Fitting a nanobody to the sheet face of a thioesterase-like protein

A beta sheet gives a binder a broad, shallow surface, where acidic, basic and nonpolar side chains lie side by side. Covering a polar group strips away its water, so a binder has to repay that cost through hydrogen bonds, ion pairs or close packing. Here a nanobody meets such strands, and the loops beside them, on a fluoroacetyl-CoA-specific thioesterase-like domain-containing protein from Actinomycetes. Every structure and every effect on binding below is a computational prediction, and none is measured.

Target sequence: MKPSTTELSCTVRHRVADRDTAAHWGNDLPVLATPVLLWLGETTAMRAVEEHLEDGEMTVGVSHDSAHLAPTPQGREVRISARLVERRGRRLVFEVAAYDDWELVFQGRHTRAVVRRDDFVELVRGKSEAAAGVTP

Starting nanobody: QVQLQESGGGLVQPGGSLRLSCAASGLNYKYSVMSWYRQAPGKERELVATTGSFSSFAQYADSVKGRFTISRDNAKNTVSLQMNSLKPEDTAVYYCNLRLSSYVGRTDYWGQGTQVTVSS

Folding the sequences together gives this model.
């Protein structure tokens, strides 16, 4: 990953669609579902560092440590922001937040790892070709 | 028991600066939201600035953008408001607010307020 003297961040606007609601995710409520915020936080973090990746590099998700703080009604917009705050070897730590028109509705940290795309693909291929090893 | 204590208010000339501070004690929630509100005489309380526990993405009222900066020290459980280029219309009682998640039993806690007066 390239060195940078500038802050790496991104903000994405997202309108809560029917498929983004808790009703689609197993609760009968027309409000933004928590997993959608996690997904949007990941893609926003990916965007924040995309132009600083070297050829053949990508990032993969590692962990989340976050909270969904308040509901957002269907049809309303959320603004998701991610900022790179720590680089430790191949690990990248992002602060992630989301606001709707009223308040902060999501905050936390998200960790990604920089990997060589070809190495990661080979890892997955090797696993797919191995016999399943889980026994009772 | 959660207690919020504001400090740093006072009298200042137009164009001057003040730094407000708010110390929270009692409860320390990882994902709390801390905010500054203000209330001028005869007006409703309005949001000035807000930030989460990870304060990368603070938000401000339009009337204070570029002049005020909210910051938070999670280790000391304090929030501060740096107020620069103060104007007479910034005159108000400033209140610290701590909000816990609405999905964990949302509760707002309020400080007693600190007076800021901007006058010649």
């Amino acid at each position: 990953m390239k060195p940078s003297t500038t802050e790496l961040s991104c903000t994405v606007r997202h309108r809560v669609a029917d498929r983004d609601t808790a009703a689609h995710w197993g609760n009968d409520l027309p409000v933004l579902a928590t997993p959608v915020l996690l997904w949007l936080g990941e893609t926003t973090a990916m965007r924040a560092v995309e132009e600083h990746l070297e050829d053949g590099e990508m990032t993969v998700g590692v962990s989340h440590d976050s909270a969904h703080l308040a509901p957002t009604p269907q049809g309303r917009e959320v603004r998701i922001s991610a900022r790179l705050v720590e680089r430790r070897g191949r690990r990248l730590v992002f602060e992630v937040a989301a606001y709707d028109d009223w308040e902060l509705v999501f905050q936390g940290r998200h960790t990604r790892a920089v990997v060589r795309r070809d190495d990661f693909v080979e890892l997955v291929r090797g696993k797919s070709e191995a016999a399943a090893g889980v026994t009772p | 028991q959660v207690q919020l204590q504001e400090s740093g208010g006072g009298l200042v000339q137009p164009g001057g600066s003040l730094r407000l501070s708010c110390a929270a004690s009692g409860l320390n929630y990882k994902y709390s939201v801390m905010s500054w509100y203000r209330q001028a005489p005869g007006k409703e309380r309005e949001l000035v600035a807000t930030t989460g526990s990870f304060s990368s993405f603070a938000q401000y009222a339009d009337s204070v953008k570029g002049r005020f900066t909210i910051s938070r020290d999670n280790a000391k459980n304090t929030v501060s408001l740096q107020m620069n280029s103060l104007k007479p219309e910034d005159t108000a009682v400033y209140y610290c607010n701590l909000r816990l998640s609405s999905y964990v039993g949302r509760t707002d806690y309020w400080g007693q307020g600190t007076q800021v007066t901007v006058s010649s």

Numbering is sequential along each chain and follows no antibody scheme. All changes are in the nanobody, and each mutant is compared with the parent, the best design up to that point.

The first mutant combines T51P and F54Y in CDR2. T51 only grazes the target's Y99, while F54 rests on the target's E95, G108 and R109. The pair is predicted to be severely damaging, and no reliable binding arrangement emerges. Proline may distort the start of the loop, or the added hydroxyl may fit poorly, but the two effects cannot be separated. The starting design remains the parent.

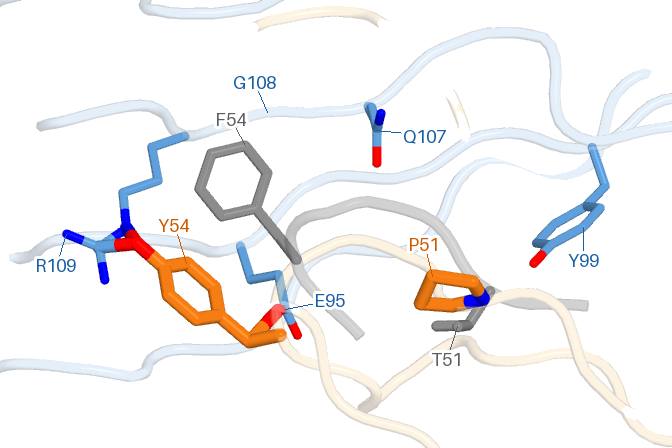
T51P and F54Y near the target's E95, Y99, G108 and R109, with old side chains gray, new ones orange and target residues blue. Each close-up shows one of several predicted models, with close polar atoms joined by dashes; the discussion ignores those that don't recur across predictions.

G52N adds a side chain where glycine lightly touches the target's L104 and Q107. This mutant is expected to be a weaker binder and is dropped. N52 hydrogen-bonds to the target's Y99, and the nanobody's Y31 and S53 gain contacts, but K30 and Y31 lose their polar links to the target's D65. The extra bulk probably shifts how the loops sit.

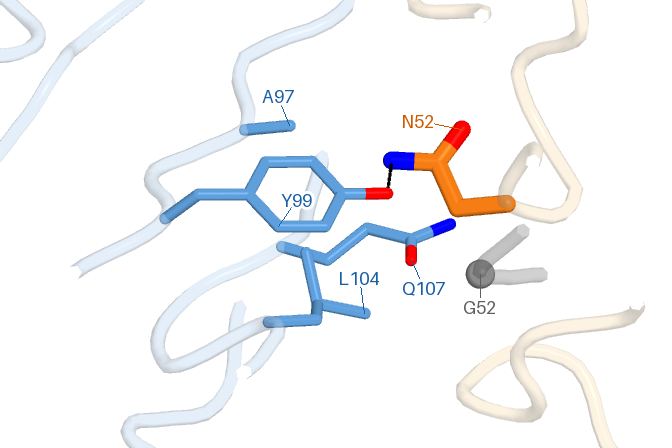
G52N with the target's Y99, L104 and Q107.

In CDR1, K30R replaces a lysine that forms a salt bridge with the target's D65. The change is predicted to be harmless but brings no gain, so the parent stays. Arginine makes the same bridge, as its positive charge would suggest.

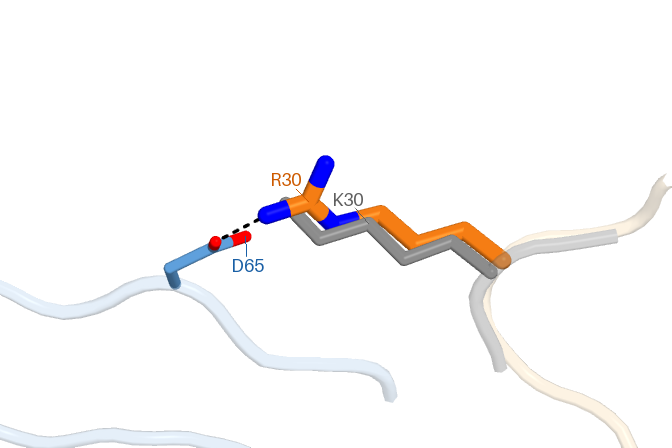
K30R beside the target's D65.

V33K, also in CDR1, replaces a valine in faint contact with the target's L69, L104 and Q107. The modelled interface deteriorates drastically, leaving no dependable placement of the nanobody, and the change is discarded. A long, charged side chain may find neither room nor water so close to the leucines.

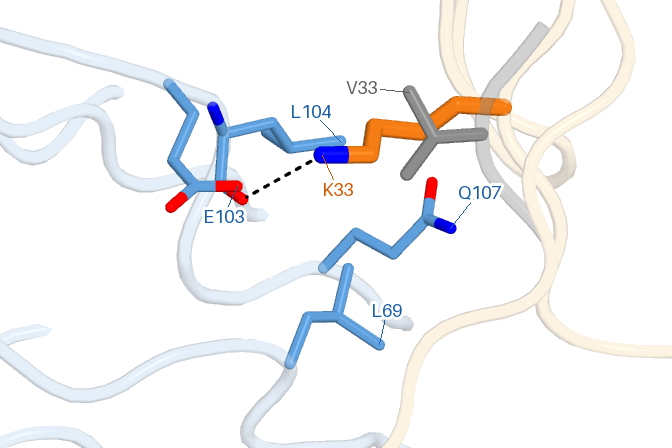
V33K with the target's L69, L104 and Q107.

S101T adds a methyl group to a CDR3 serine that brushes the target's H68 and L69. It is predicted to be tolerated, without displacing the parent. T101 packs against L69 and hydrogen-bonds to its backbone, while the neighbouring S102 loses its own backbone bond to L69. The gain and loss may cancel.

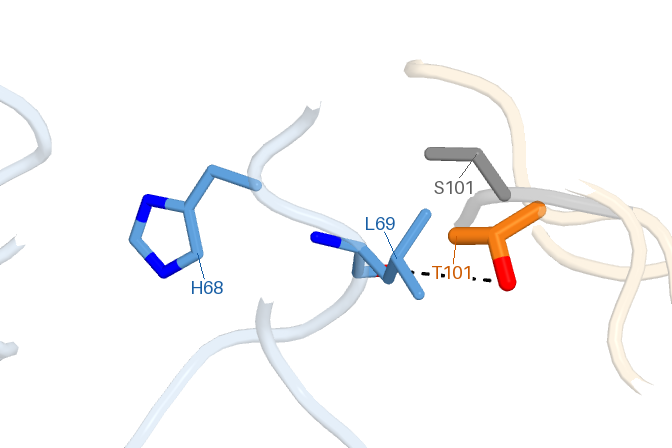
S101T beside the target's H68 and L69.

K30Y removes the charge that pairs with the target's D65. The modelled interface holds about level, and the parent keeps its lysine. Y30 only skims the target's Q107 and R109, and the nanobody's S32, S56 and S102 lose hydrogen bonds. Since lysine, arginine and tyrosine fare alike, this salt bridge seems dispensable.

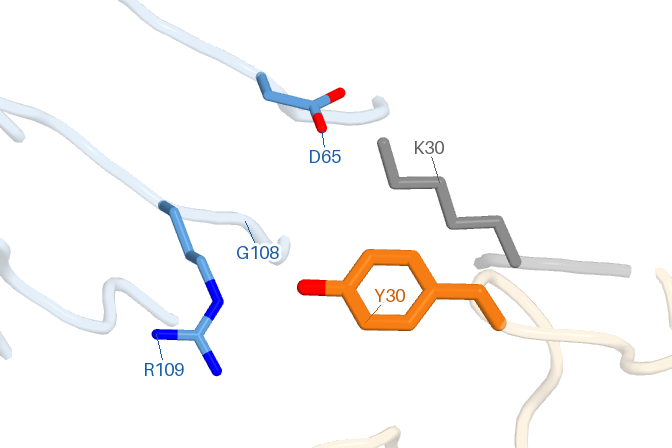
K30Y with the target's D65, G108 and R109.

S55G strips the side chain from a CDR2 serine that hardly reaches the target's E95. The change is predicted to be harmless, though no better, and is left behind. Glycine makes no lasting contact, which suggests that this position contributes little directly.

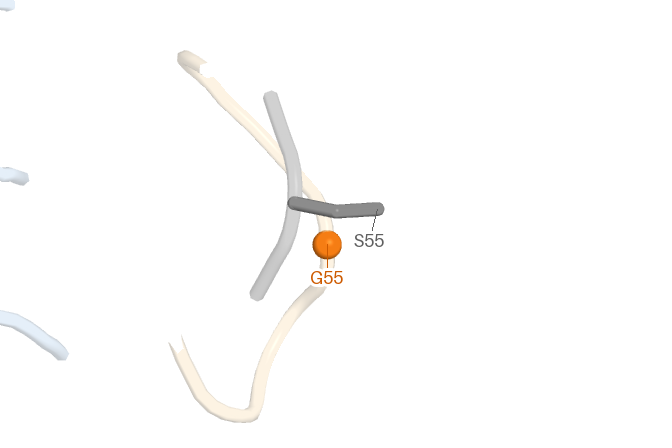
S55G, with no target residue near enough to be drawn.

F54T puts a small polar residue in place of the ring lying on the target's E95, G108 and R109. This is predicted to be tolerated, and the parent is unchanged. T54 packs on E95 and hydrogen-bonds to it, while the nanobody's S53 gains a hydrogen bond to the target's Q107. These contacts may make up for the lost ring.

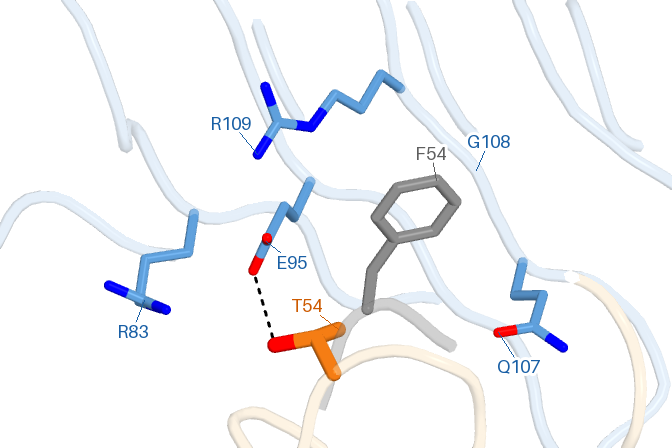
F54T with the target's E95, G108 and R109.

T51D and F57V come together in CDR2. T51 has its light contact with the target's Y99, whereas F57 spreads over the target's S81, A82, R83, E95 and A97 and bonds to Y99 through its backbone. The mutant is expected to be a far weaker binder, has no credible docked position and is rejected. Losing the broad ring could explain this, as could placing a charge at 51. Both mutants that alter T51 fare badly, but neither isolates it.

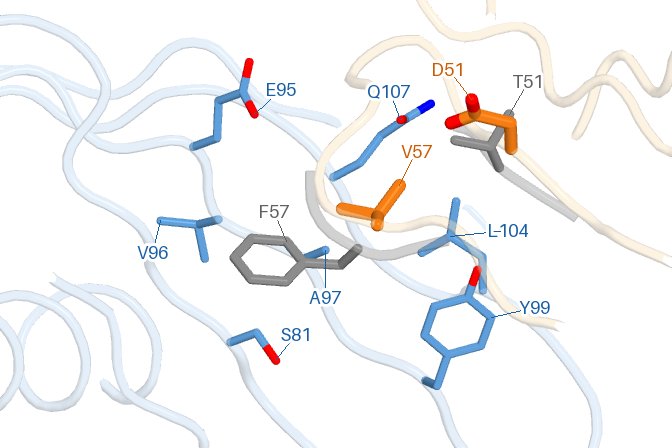
T51D and F57V with the target's S81, E95, A97 and Y99.

S56A removes a CDR2 hydroxyl. The serine hydrogen-bonds to the target's R83 and E95, packs on R83, and also reaches E95 through its backbone. The change is predicted to be advantageous, and this mutant becomes the parent. A56 keeps only the packing on R83, so the serine's bonds may not have repaid the cost of shedding water. The nanobody's Y31 also gains packing on the target's Q107, but that occurs in several neutral mutants and is unlikely to explain the gain.

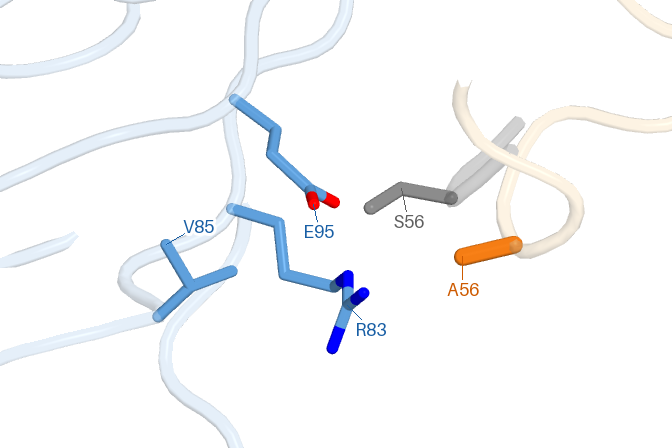
S56A with the target's R83, V85 and E95.

In CDR3, R99N replaces the arginine that forms a salt bridge with the target's E103. The change is predicted to be very harmful, so the S56A parent stays. N99 holds no steady contact with the target, probably because it lacks both the reach and the charge. Unlike the ion pair at position 30, this one appears to matter greatly.

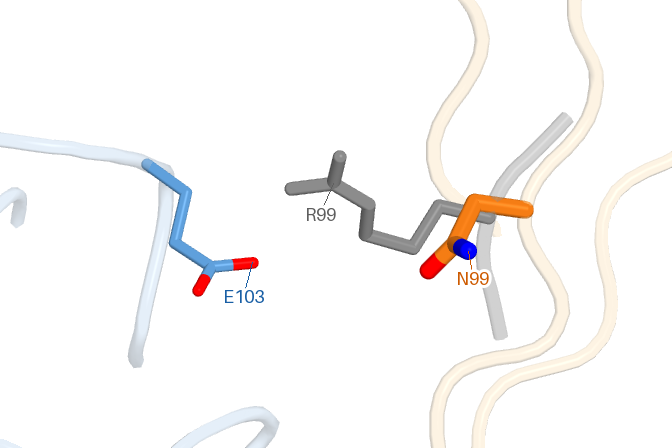
R99N beside the target's E103.

The next mutant pairs S53T in CDR2 with S101D in CDR3. In the current parent, S53 bonds through its backbone to the target's Q107, while S101 packs on the target's L69 and bonds to its backbone. The modelled interface improves, and both changes are carried forward. T53 adds a side-chain hydrogen bond to Q107, and D101 keeps only the packing on L69. Nearby, the nanobody's S102 gains a hydrogen bond to the target's E103, and Y103 gains one to the backbone of the target's H68. Better-seated loops are a plausible reason, though neither change can be credited alone.

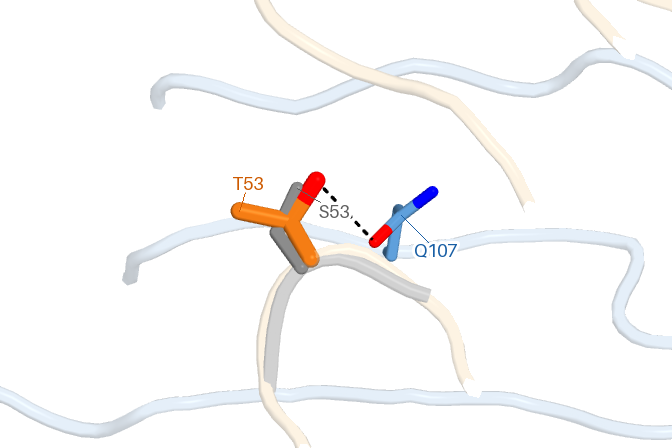
S53T beside the target's Q107.

Y31W enlarges a CDR1 ring. The tyrosine lies across the target's D65, S66, A67, Q107 and G108, and hydrogen-bonds to both the side chain and backbone of D65. This mutant is expected to be a stronger binder and takes over as parent. W31 covers the same residues without the D65 bonds, and its backbone bonds to Q107 as the neighbouring S32 loses such a bond. The nanobody's Y103 also gains packing on the target's H68. A wider flat ring probably suits this patch, where small side chains leave the strands accessible.

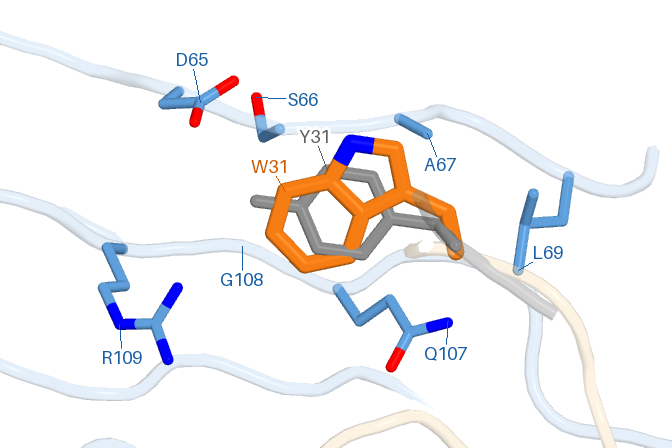
Y31W with the target's D65, S66, A67, Q107 and G108.

W31M exchanges that ring, with its broad contact on the target's D65 to A67, Q107 and G108, for a flexible nonpolar chain. The change is predicted to be highly damaging, and tryptophan is retained. M31 keeps the backbone bond to Q107 but packs only on A67 and Q107. Taken together, the variants at 31 suggest that aromatic coverage matters more than nonpolar character alone.

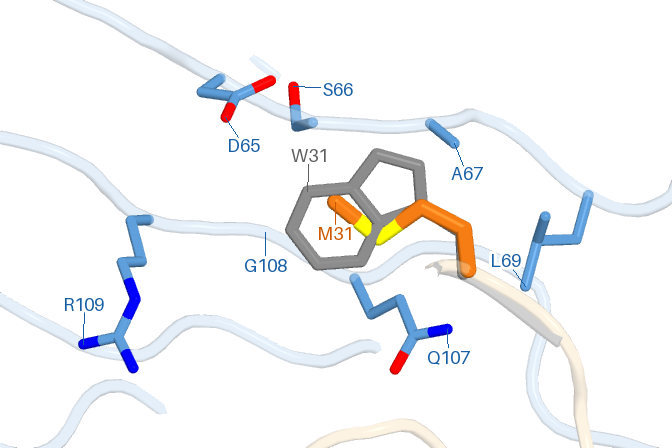
W31M with the target's D65, S66, A67, Q107 and G108.

A56E introduces an acid where alanine rests against the target's R83. It is predicted to be tolerated with no benefit, so alanine stays. E56 still packs on R83 but makes no salt bridge, and its charge comes near the target's similarly charged E7. Packing on R83 without hydrogen bonds seems sufficient for either residue.

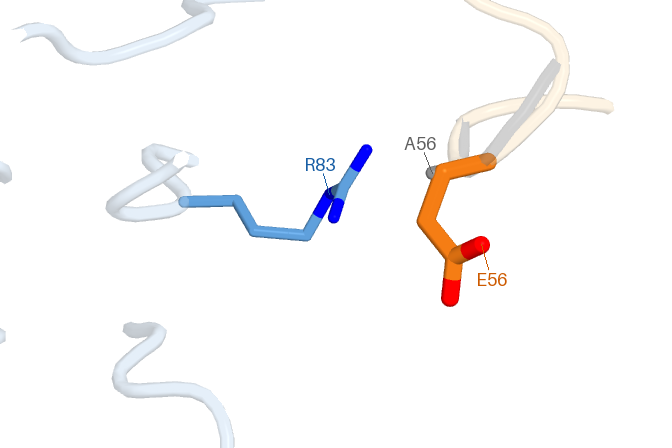
A56E beside the target's R83.

The best design overall carries Y31W, S53T, S56A and S101D. It is expected to be a much stronger binder than the starting nanobody, and its interface is modelled with confidence.

Final nanobody: QVQLQESGGGLVQPGGSLRLSCAASGLNYKWSVMSWYRQAPGKERELVATTGTFSAFAQYADSVKGRFTISRDNAKNTVSLQMNSLKPEDTAVYYCNLRLDSYVGRTDYWGQGTQVTVSS

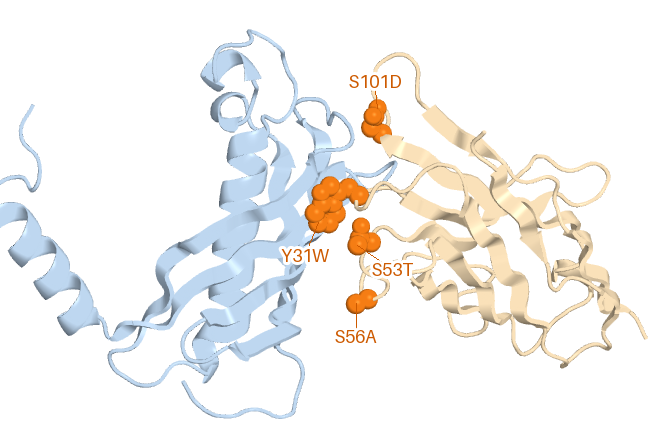
The final complex, with the target pale blue, the nanobody pale orange and side chains that differ from the start shown as orange spheres.

For this target, the predictions favor a large aromatic residue at nanobody position 31, tryptophan above all, covering the target's D65 to A67, Q107 and G108. They also favor arginine at nanobody position 99, paired with the target's E103, and alanine over serine at 56, against the target's R83. T53 and D101 are favored as a pair. The nanobody's F57 covers the strands around the target's S81 and A97, and its S102 and Y103 hold the target's H68 to P71, although none of these three is changed alone.

Nanobody positions 30, 54 and 55 accept some variation with no predicted gain. The predictions argue against lysine at 33, asparagine at 52 or 99, and methionine at 31, and they counsel caution with T51 and F57. An added hydrogen bond is no guarantee of improvement on this surface, so each should be weighed against the packing and loop fit that come with it.